Design review of a nanobody against a barstar-domain protein

The surface this nanobody covers is almost entirely helical, with leucines and a phenylalanine lying among acidic side chains, lysines and other polar groups. It belongs to a bacterial protein containing a barstar (barnase inhibitor) domain, and the sequence used may be just one domain of that protein. All structures and binding effects here come from computation, and none has been measured.

Target sequence: MNTNKKIIDINLLKLKTKQNFLNTLNQELNFPSYFGSNLDALDECMRDLSWIQEKEIILNFNNINKLKDRNSELYHLIHDASSFYKQYWEENNHEKIVTINF

Starting nanobody sequence: QVQLQESGGGLVQAGGSLRLSCAASGNFLNVHMAGWYRQAPGKEREFVAGIGRGMTLYADSVKGRFTISRDNAKNTVYLQMNSLKPEDTAVYYCAATDSSTLEIYWGQGTQVTVSS

Modelled complex:
């Protein structure tokens, strides 16, 4: 088992609500117990991730284009959030490597 | 309930500039992300620019030409559009997302037309 890399695949077609998205990230990335289940709290956690042992995290959001047709509001929330976090991890000099694919 | 109102659209010659405004009315307490989208005739709505906590994002097609900014005291988001091209012609919509309710609010749109 490679403990230096954590790969997380999320099938976006299984999500029905915006809160499902926040809850799924909380579970998959083991957010701290102080996580308040709002977008500001999500940002704080997604810009940190220091509690995760692996030095590389690959987060794959699968089927985002199919979500656009089914649930445009959920699509916009996920696409906007993913775009901000992708830019955050790409632009800053971080000890951890976080790759967000969508 | 939050309502978003765009203004500042119009007709401009290529190479010109426009500044779009998006004013929020109602209880605009917890805006997490705000942004601009555009839709040209016969095309899908596309992302233009977004502003969140401490960050801005731009579509590649507008980088270096457009600047998004926000005035929290006025509950207003701006899009400064410089070096406009005919391909920027579209209806421009603003959007904002409430951090707590996760609701996304959309404006009615403002037309931008860039003549060659």
């Amino acid at each position: 088992m490679n403990t230096n890399k954590k790969i997380i695949d999320i099938n976006l077609l299984k999500l029905k609500t915006k809160q499902n998205f926040l809850n799924t990230l909380n579970q998959e990335l083991n957010f701290p117990s102080y996580f308040g289940s709002n977008l500001d709290a999500l940002d704080e956690c997604m810009r940190d991730l220091s509690w995760i042992q692996e030095k590389e995290i690959i987060l794959n959001f699968n089927n985002i284009n199919k979500l656009k047709d089914r649930n445009s509001e959920l699509y916009h929330l996920i696409h906007d959030a993913s775009s901000f976090y992708k830019q955050y991890w790409e632009e800053n000099n971080h000890e951890k490597i976080v790759t967000i694919n969508f | 309930q939050v309502q978003l109102q765009e203004s500042g659209g119009g007709l401009v010659q290529a190479g010109g500039s426009l500044r779009l405004s998006c004013a929020a009315s109602g209880n605009f307490l917890n805006v997490h992300m705000a942004g601009w989208y555009r839709q040209a005739p016969g095309k899908e709505r596309e992302f233009v620019a977004g502003i969140g906590r401490g960050m801005t994002l731009y579509a590649d097609s507008v980088k270096g030409r457009f600047t998004i900014s926000r005035d929290n005291a006025k509950n207003t988001v701006y899009l400064q559009m410089n070096s406009l091209k005919p391909e920027d012609t579209a209806v421009y919509y603003c959007a904002a997302t409430d951090s707590s309710t996760l609701e996304i609010y959309w404006g009615q749109g403002t037309q931008v037309t860039v003549s060659s």

Residues are numbered sequentially along each chain, not by an antibody scheme. In the starting model, the nanobody's CDR1 meets target L39, D40, D43, D80 and F84. CDR2 runs from target D40 and R47 across to S83, F84, Q87 and Y88, while CDR3 covers K18, L22, L39, D40, E73, H76 and L77. The framework also takes part, with Y37 and W106 against target H76 and E44 paired with target K68. Every change below is to the nanobody, and each mutant is built on and compared with the best design so far.

The first mutant is T56→W/I104→N. In CDR2, T56 makes a backbone hydrogen bond to target Q87, and in CDR3, I104 rests against target E73, H76 and L77. Together the changes are predicted to destabilize the complex severely. W56 keeps the backbone bond and adds nothing, and nanobody M55 slips away from target Y88. N104 hydrogen-bonds to E73 but no longer reaches H76 or L77. Giving up nonpolar contact for exposed hydrogen bonds is a plausible cost, though the two changes cannot be judged separately.

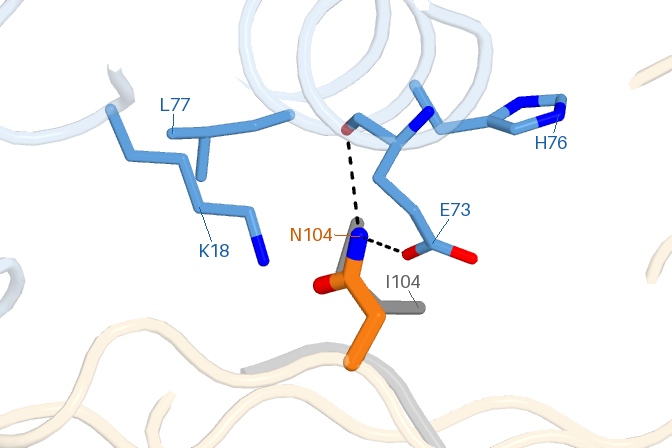
I104→N beside target K18, E73, H76 and L77, with the old side chain gray, the new one orange and the target's residues blue. Dashes in these pictures mark polar contacts in a single prediction; some don't hold up in repeat predictions, and the text doesn't count them.

L102→E alters a CDR3 leucine that lies against target K18, L22 and L39 and hydrogen-bonds to K18 through its backbone. Computed binding goes down. The glutamate forms a salt bridge with K18 and contacts N38 and L39, but the L22 contact and the backbone bond to K18 disappear. Nearby, nanobody S99 loses its bonds to the L39 backbone. A salt bridge to a flexible lysine probably cannot repay the cost of placing a charge beside the target's leucines.

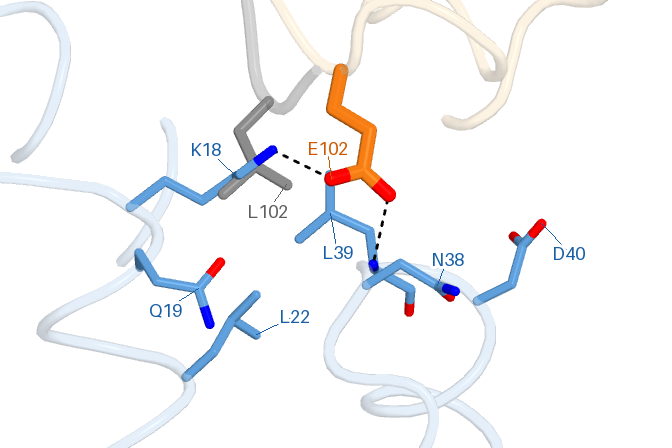
L102→E among target K18, L22, N38 and L39.

S99→L replaces a CDR3 serine that hydrogen-bonds to the backbone of target L39 and D40 and to the D40 side chain. Predicted affinity is far lower. The model cannot place this mutant on the target with confidence, so there are no new contacts to trust. Leucine has no hydroxyl and needs more room, which may disrupt a close fit against the target's backbone.

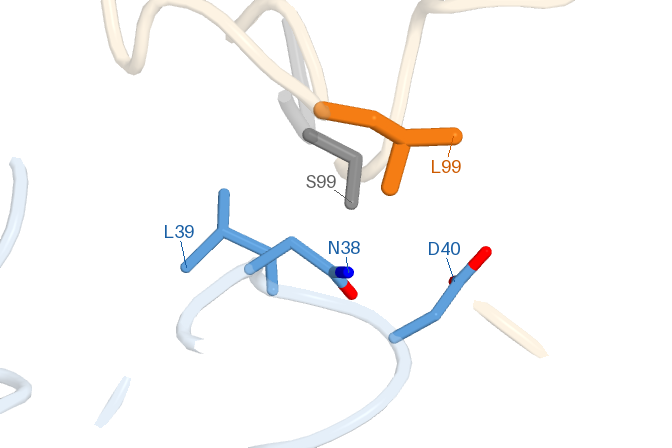
S99→L next to target N38, L39 and D40.

In CDR2, L57 lies across target S83, F84 and Q87, and L57→I swaps it for its isomer. The change is predicted to be harmless, with no clear gain, and leucine stays. Isoleucine touches the same residues, although elsewhere nanobody H32 loses its hydrogen bond to target D43 and M55 leaves target R47. Similar size and nonpolar character seem to be enough here.

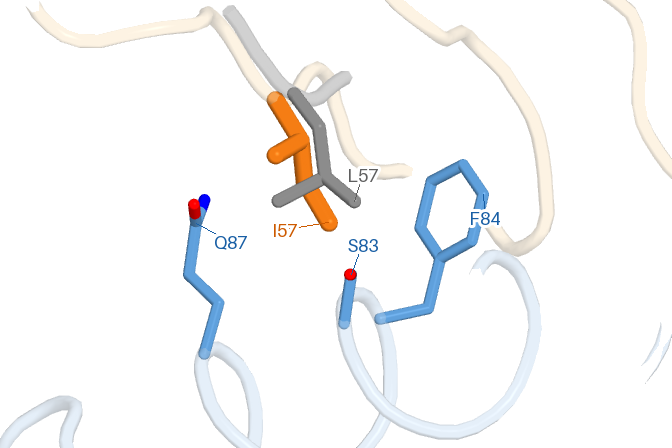
L57→I against target S83, F84 and Q87.

H32→W changes a CDR1 histidine that touches target L39 and D43 and hydrogen-bonds to D40 and D43. This mutant is expected to enhance affinity and becomes the best design so far. The tryptophan gives up those hydrogen bonds but extends from L39 to D80 and A81. Around it, nanobody F47 meets target H79 and nanobody R53 gains a salt bridge with D43, while M55 loses touch with target R47. The larger ring probably fills the space between target helices more completely, burying nonpolar surface that histidine cannot reach.

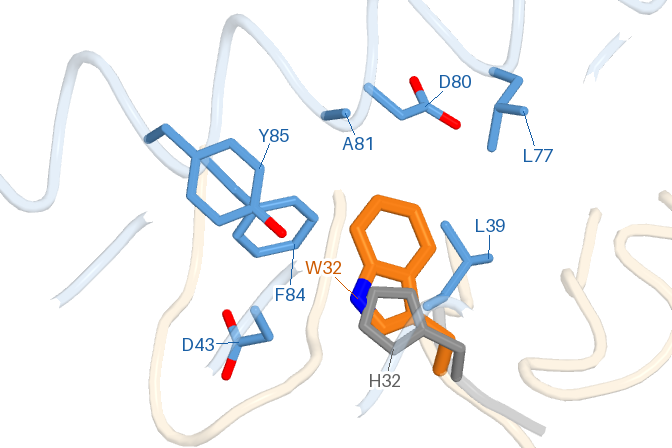
H32→W with target L39, D43, D80, A81 and F84 around it.

With W32 in place, L102→D revisits the leucine that contacts target K18, L22 and L39. Computed binding drops steeply. Like glutamate, aspartate pairs with K18 while losing L22 and the backbone bond to K18. Nanobody S99 also loses hydrogen bonds to L39 and D40, and W32 trades its D80 contact for a bond to the L39 backbone. The likely problem is again a charge on a nonpolar patch, now held closer to the loop's backbone.

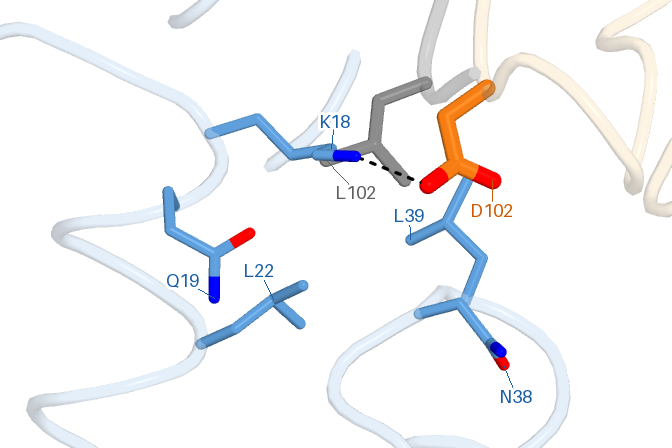
L102→D near target K18, L22 and L39.

M55→R changes a CDR2 methionine that at this stage touches target F84, Q87 and Y88. It is predicted to stabilize the complex, so the best design so far now carries W32 and R55. The arginine keeps contact with F84 and forms a salt bridge with D43, which W32 now touches too. Nanobody R53 lets go of both D43 and target R47. A long side chain that lies along F84 and ends near an acid may suit this spot, but D43 has only exchanged one arginine for another, so the contacts explain the gain incompletely.

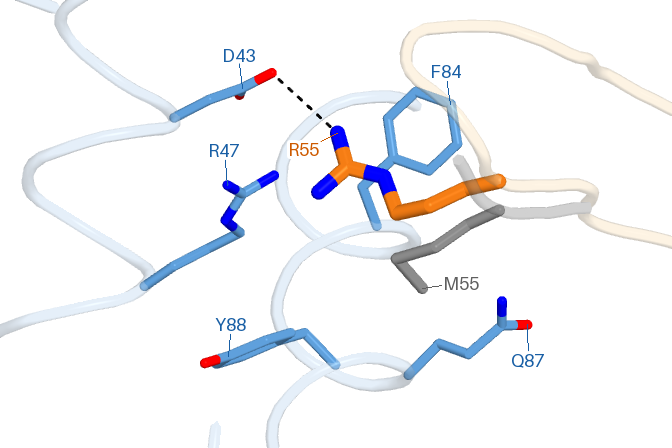
M55→R amid target D43, R47, F84, Q87 and Y88.

L57→T puts threonine in place of the leucine spanning target S83, F84 and Q87. The change is predicted to be very harmful. Threonine reaches only F84. It branches close to the backbone just as the tolerated isoleucine does, so its shorter reach and polar hydroxyl are the likelier causes.

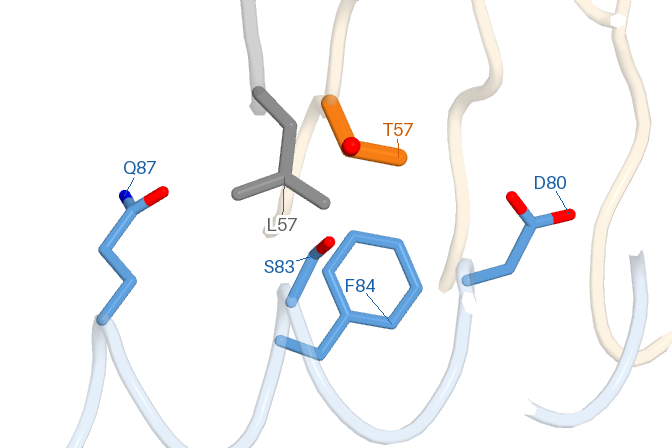
L57→T facing target S83, F84 and Q87.

M33→S/L57→A combines changes in CDR1, where M33 now only grazes target D80, and in CDR2, where L57 covers S83, F84 and Q87. Predicted affinity is much lower. S33 hydrogen-bonds to D80 and touches F84, while A57 keeps S83 and F84 but loses Q87. Nanobody E103 also ends up near the like charge of target E73. Shrinking both nonpolar side chains may leave the target helix poorly covered, though this mutant cannot show which change matters more.

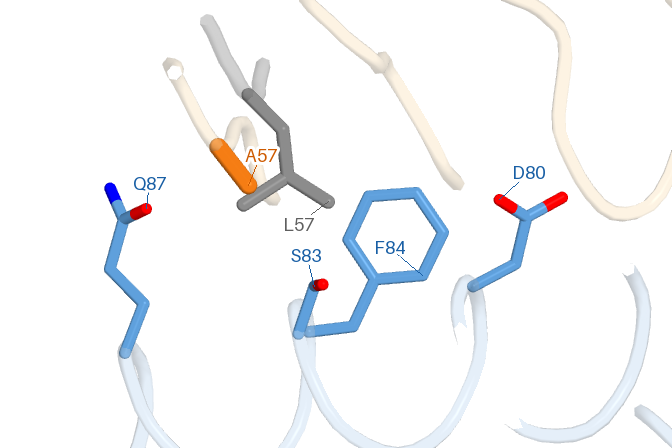
L57→A, one change of the pair, beside target D80, S83, F84 and Q87.

S99→R introduces arginine where the serine hydrogen-bonds to target D40 and pairs backbone to backbone with L39. This is expected to reduce affinity greatly, and the model finds no reliable bound arrangement. An arginine beside an aspartate looks attractive on paper, but the result echoes leucine at this position and suggests that the site needs something small.

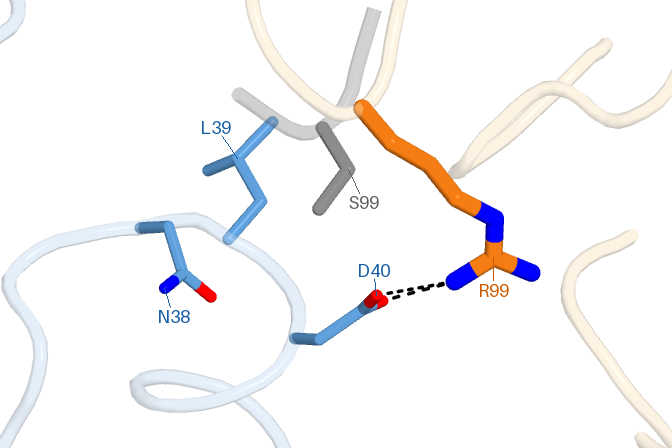
S99→R by target N38, L39 and D40.

L102→P substitutes proline for the leucine that sits against target K18, L22 and L39 and bonds to K18 through its backbone. Computed binding falls sharply, and the mutant's position on the target is too uncertain to read contacts from. Proline lacks both a backbone NH and leucine's reach, and it restricts the loop's shape, any of which could unseat CDR3.

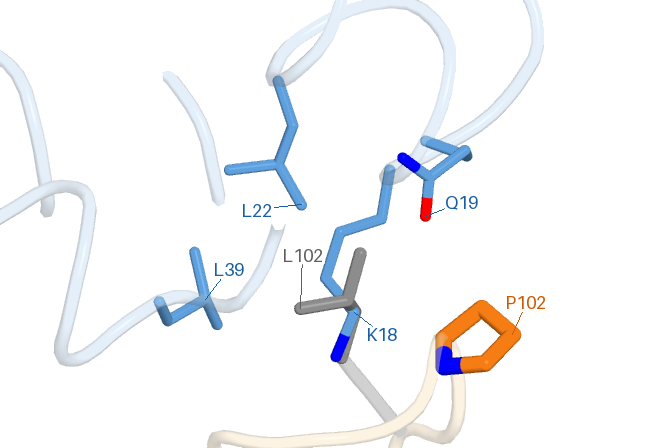
L102→P alongside target K18, Q19, L22 and L39.

In R55→L/I104→W, the outgoing arginine pairs with target D43 and touches F84, and the outgoing isoleucine touches E73 and H76. The pair is predicted to destabilize the complex strongly. L55 contacts target R47 and F84 without the salt bridge, and W104 adds L77. Elsewhere, nanobody R53 regains its backbone bond to R47, but W32 comes away from D80 and nanobody F47 from H79. Those losses may mean the bulky tryptophan shifts the nanobody against this helix, or leucine may fit poorly at 55, and the contacts do not settle which.

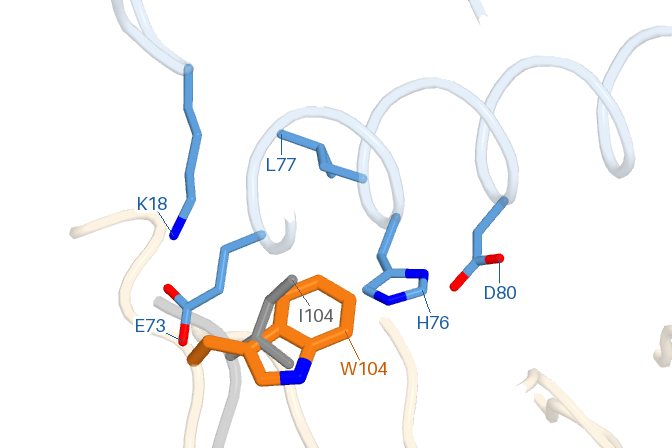
I104→W, one change of the pair, with target K18, E73, H76, L77 and D80.

L102→H tries a polar ring at the position touching target K18, L22 and L39. Predicted affinity ends up far below that of the best design so far. Histidine preserves the backbone bond to K18 and the contacts with K18 and L22, but misses L39. The backbone bond alone thus seems insufficient, and the site probably wants a nonpolar group that meets both target leucines.

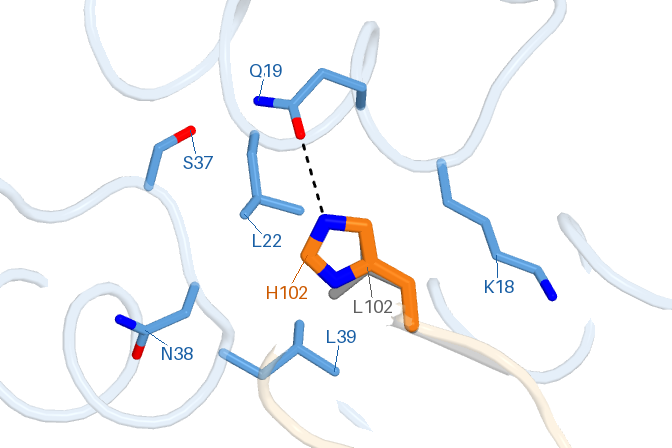
L102→H close to target K18, L22 and L39.

L57→F places an aromatic ring where leucine meets target S83, F84 and Q87. The change is predicted to be harmful. Phenylalanine touches the same residues, but its neighbors rearrange: nanobody R55 loses the D43 salt bridge and moves against Y88, while R53 takes up D43 and touches F84. The ring seems to disturb CDR2 without covering anything new.

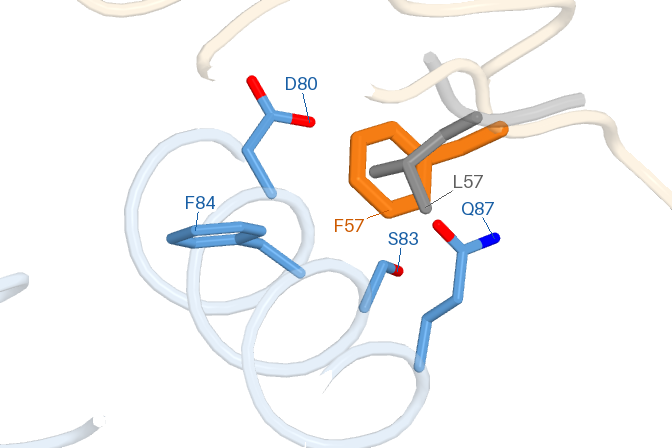
L57→F over target S83, F84 and Q87.

E103→Q removes the charge from a CDR3 residue that just brushes target K18. Computed binding is essentially unchanged, and the glutamate is kept. Glutamine makes the same glancing contact, which suggests that this position lies at the edge of the interface, where its charge matters little.

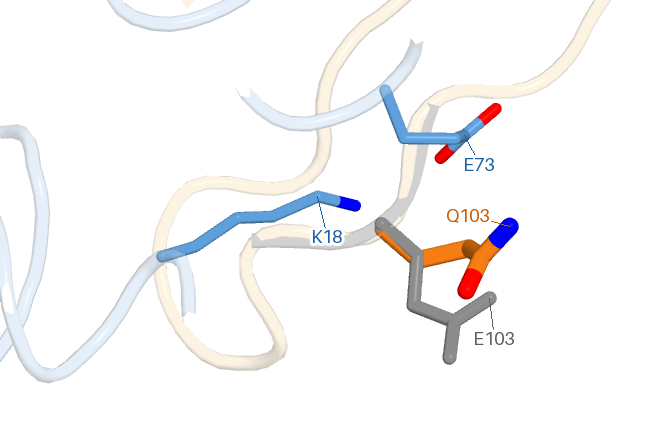
E103→Q near target K18 and E73.

L57→A now appears by itself, trimming the side chain that covers target S83, F84 and Q87. It is expected to reduce affinity by a wide margin. Alanine retains only F84, as threonine does, so insufficient reach is the likely cause. This change alone could account for the M33→S/L57→A result, leaving the effect of S33 unknown.

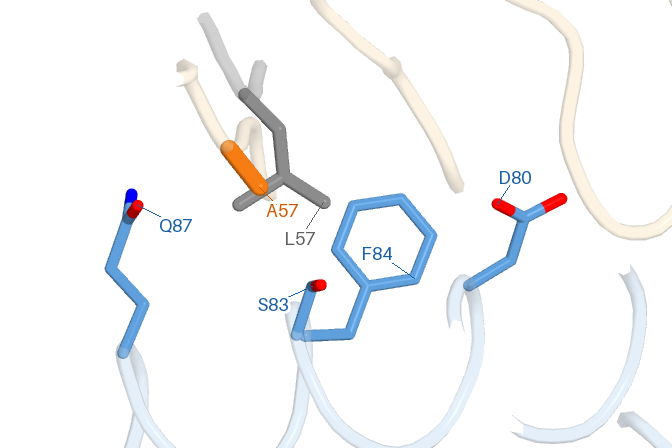
L57→A opposite target S83, F84 and Q87.

R53→H/L102→F alters the CDR2 arginine that forms a salt bridge with target D40 and the CDR3 leucine against K18, L22 and L39. Computed binding goes down a long way. H53 still touches D40, with a hydrogen bond in place of the salt bridge. F102 keeps all of leucine's contacts and adds Q19. Losing the charge pair is a plausible cause, but the ring may also fit less well than its contacts imply, and neither change is tested alone.

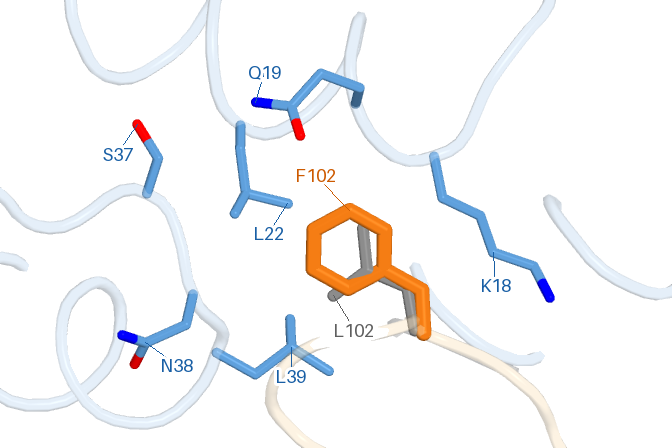
L102→F, one change of the pair, among target K18, Q19, L22 and L39.

R55→W/I104→F replaces the arginine that pairs with target D43 and touches F84, along with the isoleucine against E73 and H76. Predicted affinity is higher, and both changes are carried forward. W55 stays on F84 without a salt bridge, and F104 contacts K18 and L77 as well as E73 and H76, although nanobody F47 leaves H79. Phenylalanine may fill its site without the crowding a tryptophan could cause, and W55 may cover F84 well, but the credit belongs to the pair.

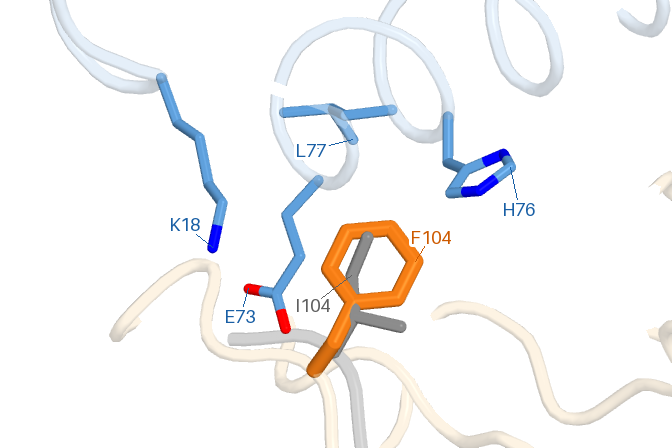
I104→F, one change of the pair, with target K18, E73, H76 and L77.

That mutant is the best design overall. It differs from the start by H32→W/M55→W/I104→F, its predicted affinity is far higher, and its interface is modelled with confidence.

Final nanobody sequence: QVQLQESGGGLVQAGGSLRLSCAASGNFLNVWMAGWYRQAPGKEREFVAGIGRGWTLYADSVKGRFTISRDNAKNTVYLQMNSLKPEDTAVYYCAATDSSTLEFYWGQGTQVTVSS

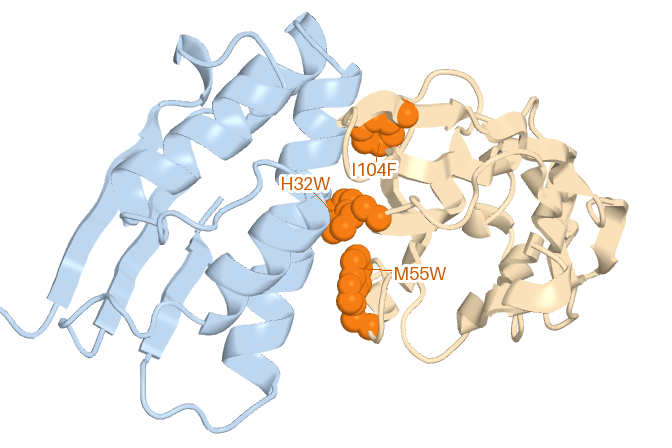
The whole final complex, with the target pale blue, the nanobody pale orange and the side chains that differ from the start as orange spheres.

Despite the target's many acidic residues, the predictions favor well-fitted nonpolar side chains around a few polar anchors. They favor tryptophan at nanobody position 32, against target L39, D43 and A81, and leucine at 102, against K18, L22 and L39. Position 57 does best with leucine or isoleucine across S83, F84 and Q87. W55 on target F84 and F104 over E73, H76 and L77 are favored as a pair, with arginine a workable choice at 55 alongside I104.

Among the polar anchors, the predictions favor keeping the small S99 against target L39 and D40, and probably R53 paired with D40, while position 103 accepts glutamate or glutamine. The framework contacts of Y37, E44 and W106 remain in the final model but are untested. The predictions disfavor bulk at 99, short or aromatic side chains at 57, and acids, histidine or proline at 102, even when the change brings a new salt bridge.